User: The target is a putative ArsR family transcriptional regulator from Rhodospirillales.

Target sequence: MEYEPTDLFAVLADLTRLRCLTLLAKEPSLCVCHLVDAMREPQPKLSKHLGVLREMGLVADERKAQWVHYSLKTDLPAWVRAALDAAFEGTNKQQPYADDAKRLKARLSPSCDKAA

Starting minibinder: DVSEEIYVEAYDFLTRIIYSYFEKLGRSEKELFEIMDELENLLKEEFPEYADDLKYFFLDFMQNFHYQNFLR

Predicted starting complex, target first:
């Protein structure tokens, strides 16, 4: 995956996508349900933005049992990872990202990982 | 990009209507997911360039529906 710098930064310059990435950086993987609860955003909106992140090559999905889990890609070029880390240094202590993270921590449970 | 936002808004509206009718009619989650699967297939036939987006929208919908109504 080749990462054109202006495309990368254009993808990061969206509040919803940056909120998603910030939360995904805090856990090995998350389902969309965790993001809905943490961010209080409608599922279709989050699915759309996760799709943009997946197409950019920043987010991977994995099917665990019958459900989909999202994670940050681990095989990013060093400069891409450094850009993300710099962004997270900026978001982790500001709103709405701090409240998102607080709600995520309060909502984390094995419930979403259970079979139907 | 704007057309994708329109589809997102339409899906949100449709899913709210389906939730309401399934709650009112006492339909099972299985019956709901069968209808959503058929809707997904019809939309993929009409808009094949959005097939991957549609796949993830409906998987995410069914997972979030199950979580919000049965696991939360």
């Amino acid at each position: 995956m080749e990462y054109e710098p202006t495309d990368l930064f254009a993808v990061l310059a969206d509040l919803t996508r940056l909120r998603c990435l910030t939360l995904l950086a805090k856990e090995p993987s998350l389902c969309v349900c965790h993001l809905v609860d943490a961010m209080r955003e409608p599922q279709p909106k989050l699915s759309k933005h996760l799709g943009v992140l997946r197409e950019m090559g920043l987010v991977a999905d994995e099917r665990k049992a019958q459900w989909v889990h999202y994670s940050l890609k681990t095989d990013l070029p060093a400069w891409v990872r450094a850009a993300l880390d710099a962004a997270f240094e900026g978001t982790n202590k500001q709103q709405p990202y701090a409240d998102d993270a607080k709600r995520l921590k309060a909502r984390l449970s094995p419930s979403c990982d259970k079979a139907a | 990009d704007v057309s994708e936002e329109i589809y997102v808004e339409a899906y949100d509206f449709l899913t709210r209507i389906i939730y309401s009718y399934f709650e009112k009619l006492g339909r099972s989650e299985k019956e709901l997911f069968e209808i959503m699967d058929e809707l997904e297939n019809l939309l993929k036939e009409e808009f094949p360039e959005y097939a991957d987006d549609l796949k993830y929208f409906f998987l995410d919908f069914m997972q979030n529906f199950h979580y919000q109504n049965f696991l939360r």

Every structure and binding verdict here comes from computation, not experiment.

After N64L+Y67F, does the binder hold the target more or less avidly?

Model: Far less avidly, the prediction says. In the parent, binder Asn64 rests against target Cys33 and Gln43, while binder Tyr67 touches Cys33 and hydrogen-bonds to target Asp37. The mutant has no reliable placement on the target. Both swaps strip polar groups from this patch, and either could be responsible.

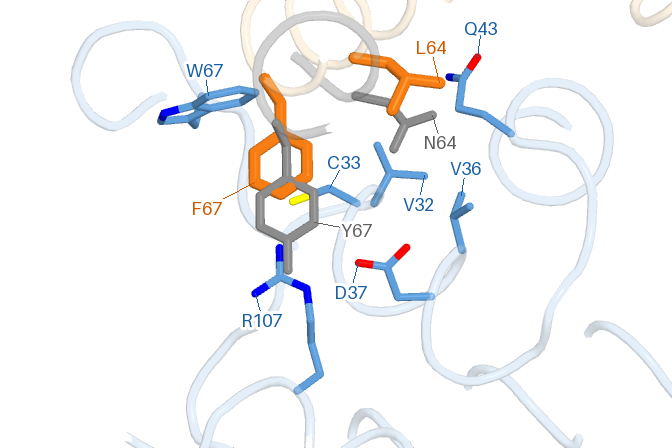
Y67F and N64L near target Cys33, Asp37 and Gln43, with old side chains gray, new ones orange and target residues blue. Each close-up shows one of several predicted models, with close polar atoms joined by dashes; the text follows the consensus of the predictions, so the two can differ.

User: How does V8Y stack up against the parent?

Model: Far behind in predicted binding. Valine on the binder's first helix nestles against target Lys45 and Lys48. With tyrosine, no dependable complex emerges, perhaps because the ring is too bulky for that space.

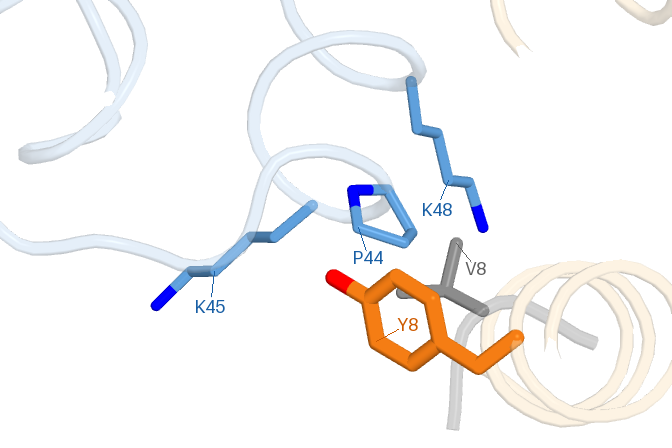
V8Y beside target Pro44, Lys45 and Lys48.

User: Assess whether N64D damages binding.

Model: It doesn't; modelled binding is stable. Aspartate keeps the contact with target Cys33 but loses Gln43, and binder Tyr67 now reaches target Arg107. A polar side chain of similar shape seems acceptable here, even a charged one. The starting design remains the parent.

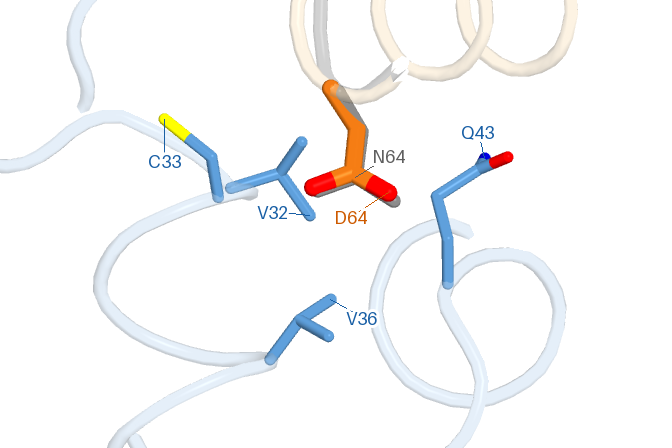
N64D beside target Cys33 and Gln43.

User: Any binding benefit from L54N+Y56N+L71V?

Model: Yes, a large predicted benefit, and this mutant becomes the parent. In a binder loop, Leu54 has no lasting target contact, whereas Asn54 hydrogen-bonds to the backbone of target Ser47. On the fourth helix, Tyr56 lies against target Arg54 and Asp61, bonding to the latter. Asn56 keeps that bond, adds one to target Tyr70 and touches target Val68. Position 71 stays off the interface.

Elsewhere, binder Tyr7, Tyr11 and Met62 pick up target Pro44, Gln43 and Trp67 respectively, while binder Val8 loses Lys48. The new hydrogen bonds plausibly help, but no swap can be credited alone.

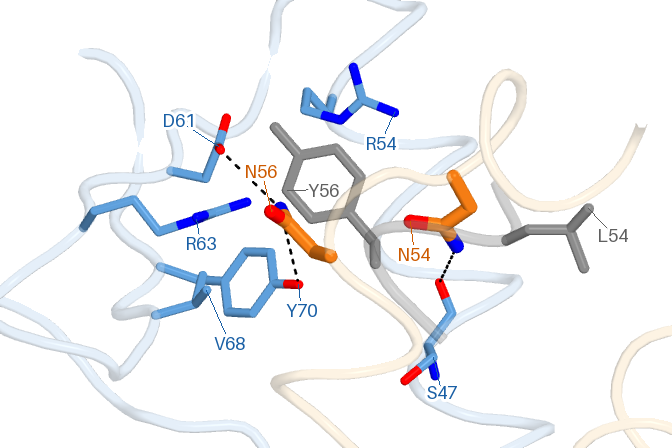
Y56N and L54N among target Ser47, Arg54, Asp61 and Tyr70.

User: Label F61K as a gain, a loss or neutral for binding.

Model: A large predicted loss, with no trustworthy pose. Binder Phe61 only grazes target Gln43, which hardly explains the drop. The ring may support the binder's own packing, a job that charged lysine would do poorly.

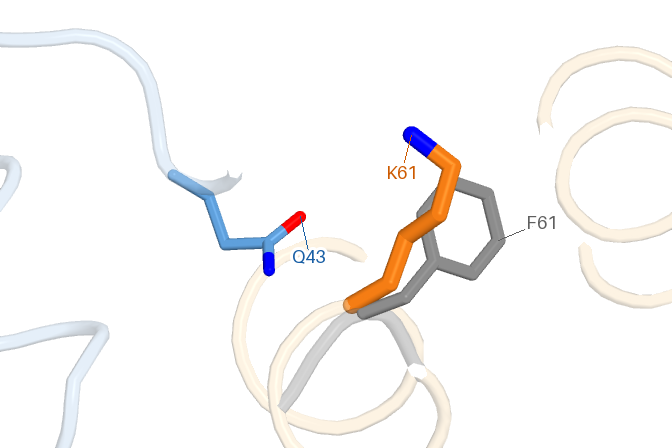
F61K beside target Gln43.

User: Does D53E sacrifice binding strength?

Model: No, computed strength is preserved. Either acid at this spot on the binder's third helix merely brushes target Arg54, so the extra length probably matters little. The swap is not kept.

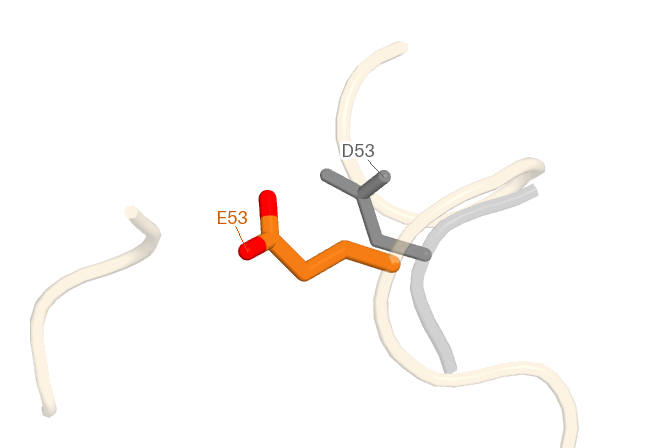
Close-up of D53E, with no target residue near enough to draw.

User: After F57Q, is binding more or less avid?

Model: Much less avid, by prediction. Binder Phe57, on the fourth helix, sits against target Pro44 and Ser47, and the glutamine mutant finds no convincing position. Proline's ring makes a good partner for an aromatic face, which a flexible amide probably cannot replace.

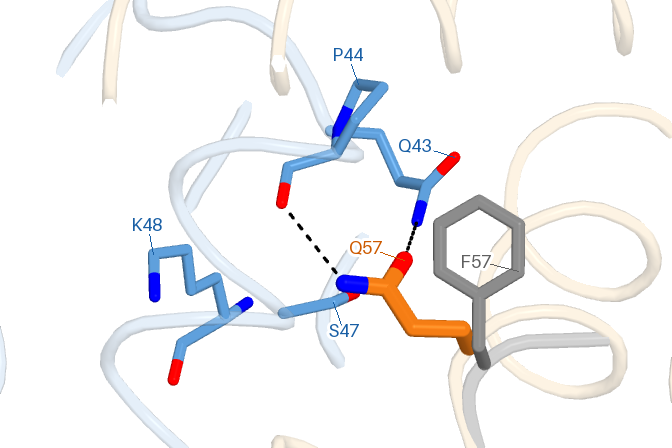
F57Q beside target Pro44 and Ser47.

User: Where does F33M+Y67F stand against the parent?

Model: Far behind it in the modelling, which settles on no clear complex. In the parent, Phe33 on the binder's second helix meets target Trp67, and binder Tyr67 hydrogen-bonds to target Asp37. The swaps remove an aromatic partner and the bonding hydroxyl. Y67F again accompanies a steep drop, which makes it suspect, though neither case isolates it.

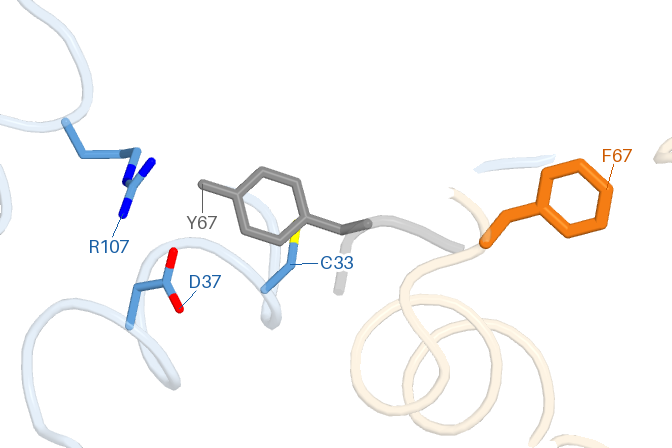
Y67F, laid onto the parent's pose, near target Cys33, Asp37 and Arg107.

User: Does F57R damage binding?

Model: It does; predicted binding suffers badly, and the pose becomes uncertain. Arginine, like glutamine, gives up the ring that covers target Pro44 and Ser47. Since both neutral and charged replacements fare poorly, losing that hydrophobic surface is the likelier cause.

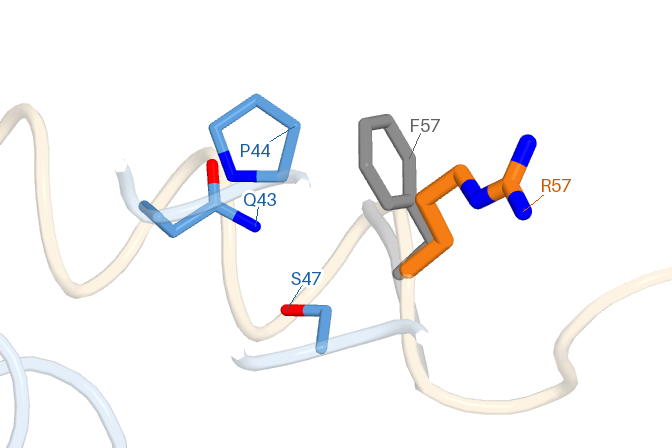
F57R beside target Gln43, Pro44 and Ser47.

User: Is there any benefit from M36L+F57N+Q63L?

Model: None. It's a heavy predicted liability, with no credible docking. In the parent, binder Met36 and Gln63 both touch target Trp67, and Gln63 also meets target Cys31 and hydrogen-bonds to the backbone of target Val68. Leucine's side chain cannot make that bond. Still, losing binder Phe57 could be enough by itself, so this says little about the other swaps.

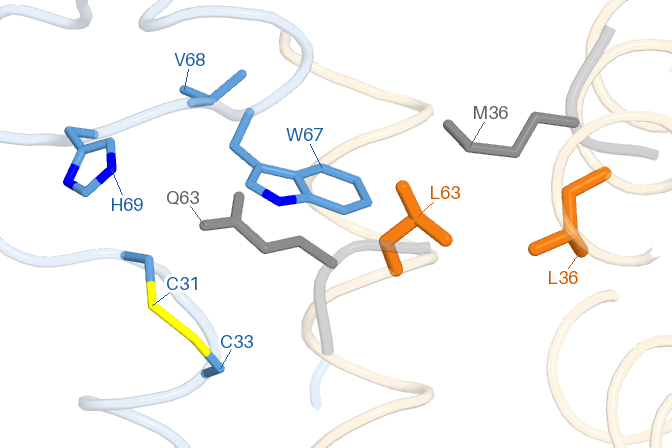
Q63L and M36L, laid onto the parent's pose, near target Cys31, Trp67 and Val68.

User: Is Y11S a gain, a loss or neutral?

Model: A predicted gain, making this the new parent. Tyr11 on the binder's first helix touches target Gln43 and Pro44, while serine keeps only Pro44. The backbone of binder Val2 now hydrogen-bonds to target Lys48, and binder Lys55 comes against target Arg54 despite their like charges. The smaller side chain may let the helix settle more comfortably.

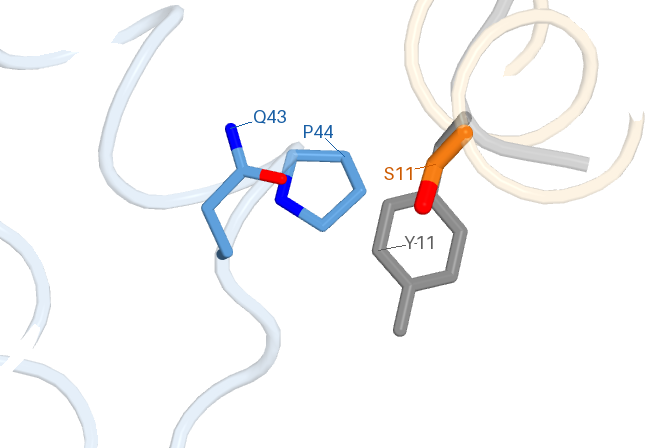
Y11S beside target Gln43 and Pro44.

User: Does Y7W+F70L cost binding strength?

Model: Yes, a great deal of predicted strength. Binder Tyr7 spans target Pro44 and Lys48, but tryptophan retains only Lys48. Binder Leu70 reaches target Pro110, where phenylalanine has no steady partner.

Binder Asp1 and Val2 lose their salt bridge and hydrogen bond to Lys48. Binder Glu4 trades target Lys45 for a hydrogen bond to His49, binder Val8 picks up Lys45, and binder Asp37 pairs with target Arg63. The larger ring may displace the first helix, though F70L could contribute.

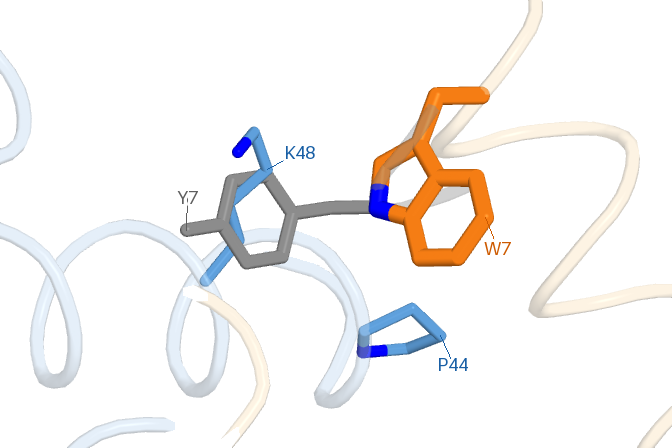
Y7W near target Pro44 and Lys48, with the parent laid onto the mutant's pose.

User: After K55P, does the binder bind more or less avidly?

Model: Apparently neither; predicted binding looks unchanged. Lys55, in the binder's loop, forms a salt bridge with target Asp61 but lies close to positively charged target Arg54. Proline simply rests on Arg54, so losing the attraction and the repulsion may cancel out. The parent stays.

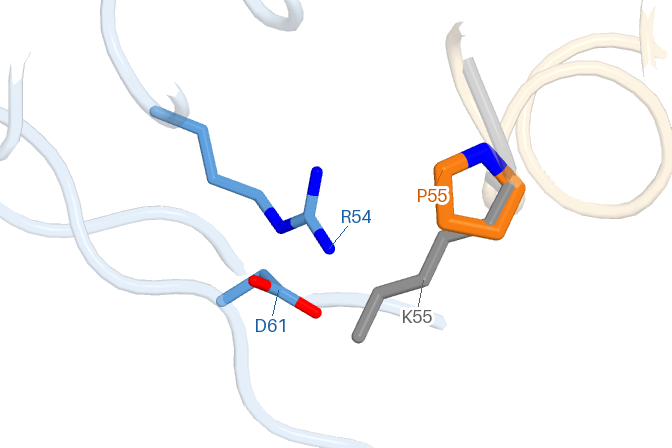
K55P beside target Arg54 and Asp61.

User: How does E4L+F61Q compare with the parent?

Model: Far behind on computed binding. Binder Glu4 lies against target Lys45, a natural partner for an acid, while leucine makes no lasting contact. Binder Gln61 touches target Gln43 just as phenylalanine does. Binder Asp1 and Val2 let go of target Lys48 and binder Tyr7 leaves Pro44, although binder Asp37 gains a salt bridge to target Arg63. Either swap might unsettle the first helix, and the F61K result fits a need for hydrophobic bulk at 61.

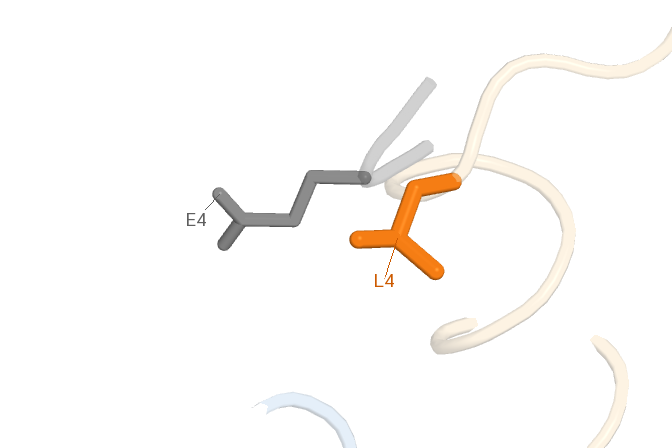
E4L, with the parent laid onto the mutant's pose and no target residue near enough to draw.

User: Assess whether N54Y+K55Q+M62Q harms binding.

Model: It does; modelled binding falls sharply, leaving no reliable pose. The swaps replace binder Asn54, which bonds to the backbone of target Ser47, binder Lys55, which pairs with target Asp61, and binder Met62, which touches target Trp67. Since position 55 tolerates proline, the other two look likelier causes, but they cannot be separated.

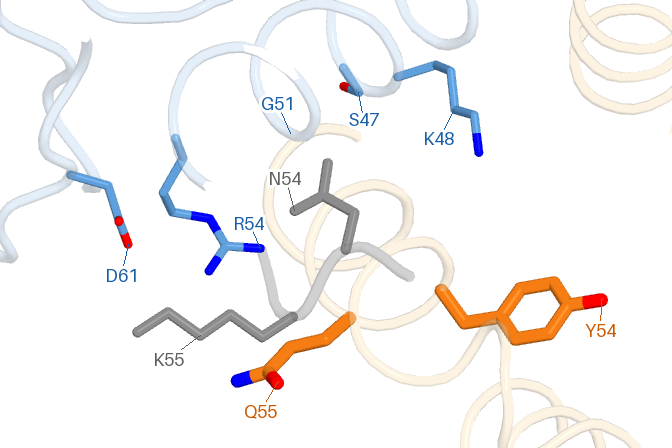
K55Q and N54Y near target Ser47, Arg54 and Asp61.

User: Any binding benefit from Y50L+K55P?

Model: Yes, a predicted benefit, and both swaps are kept. Binder position 55 gives up its contacts with target Arg54 and Asp61, and the proline's backbone hydrogen-bonds to target Arg63. Binder Tyr7 also gains target Ser47. Because K55P alone is neutral, Y50L seems to make the difference, by itself or together with proline. Neither tyrosine nor leucine at 50 has a steady target contact, so the effect may come through the binder's third helix shaping the nearby loop.

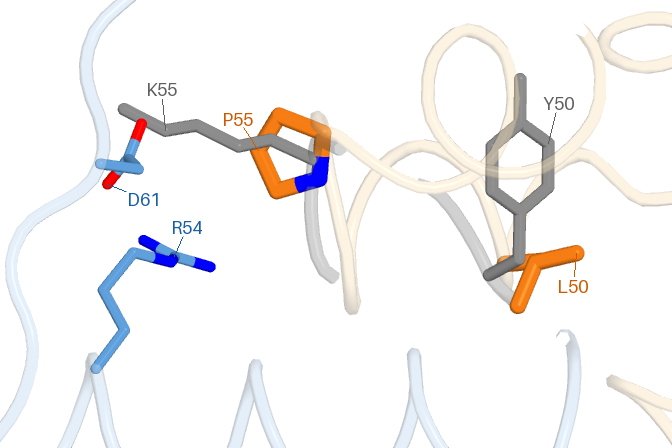
K55P and Y50L, with target Arg54 and Asp61.

User: Which design is best overall?

Model: This latest mutant, carrying Y11S+Y50L+L54N+K55P+Y56N+L71V. Its modelled interface is confident, and its predicted binding is far better than the starting design's.

Final sequence: DVSEEIYVEASDFLTRIIYSYFEKLGRSEKELFEIMDELENLLKEEFPELADDNPNFFLDFMQNFHYQNFVR

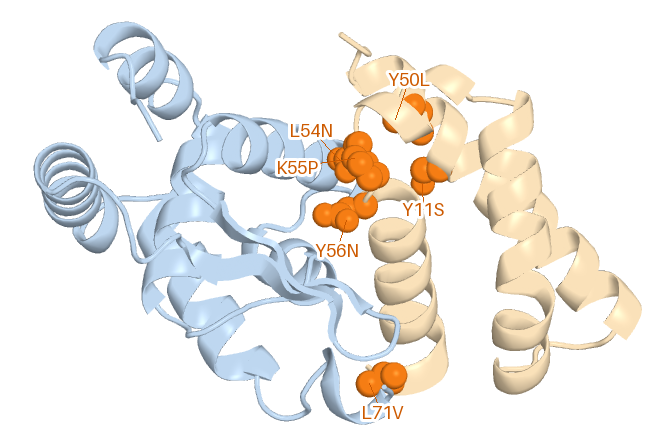
The whole final complex, with the target pale blue, the binder pale orange and side chains that differ from the start as orange spheres.

User: What does this target want from a binder?

Model: The predictions favor hydrophobic contacts combined with well-placed hydrogen bonds, largely from the binder's fourth helix. The clearest preferences are for phenylalanine at 57, over target Pro44, and at 61, near target Gln43. On the first helix, they favor compact residues at 8 and 11, with Tyr7 against Pro44 and acidic Asp1 and Glu4 facing target Lys48 and Lys45.

Small polar side chains suit the neighboring surface. Binder Asn54 bonds to the backbone of target Ser47, Asn56 to target Asp61, Arg63 and Tyr70, and Asp60, never varied, to Ser47 and Tyr70. Leu50 with Pro55 is favored around that loop.

Further along, binder Phe33, Met36, Met62 and Gln63 surround target Trp67, and binder Tyr67 and Gln68 hydrogen-bond to target Asp37, though none is tested alone. Binder position 64 accepts asparagine or aspartate, and 53 takes either acid.

The predictions argue against polar or charged replacements at 57 and 61 and a bulky ring at 8. Less certainly, they disfavor enlarging Tyr7 or removing the hydroxyl of Tyr67.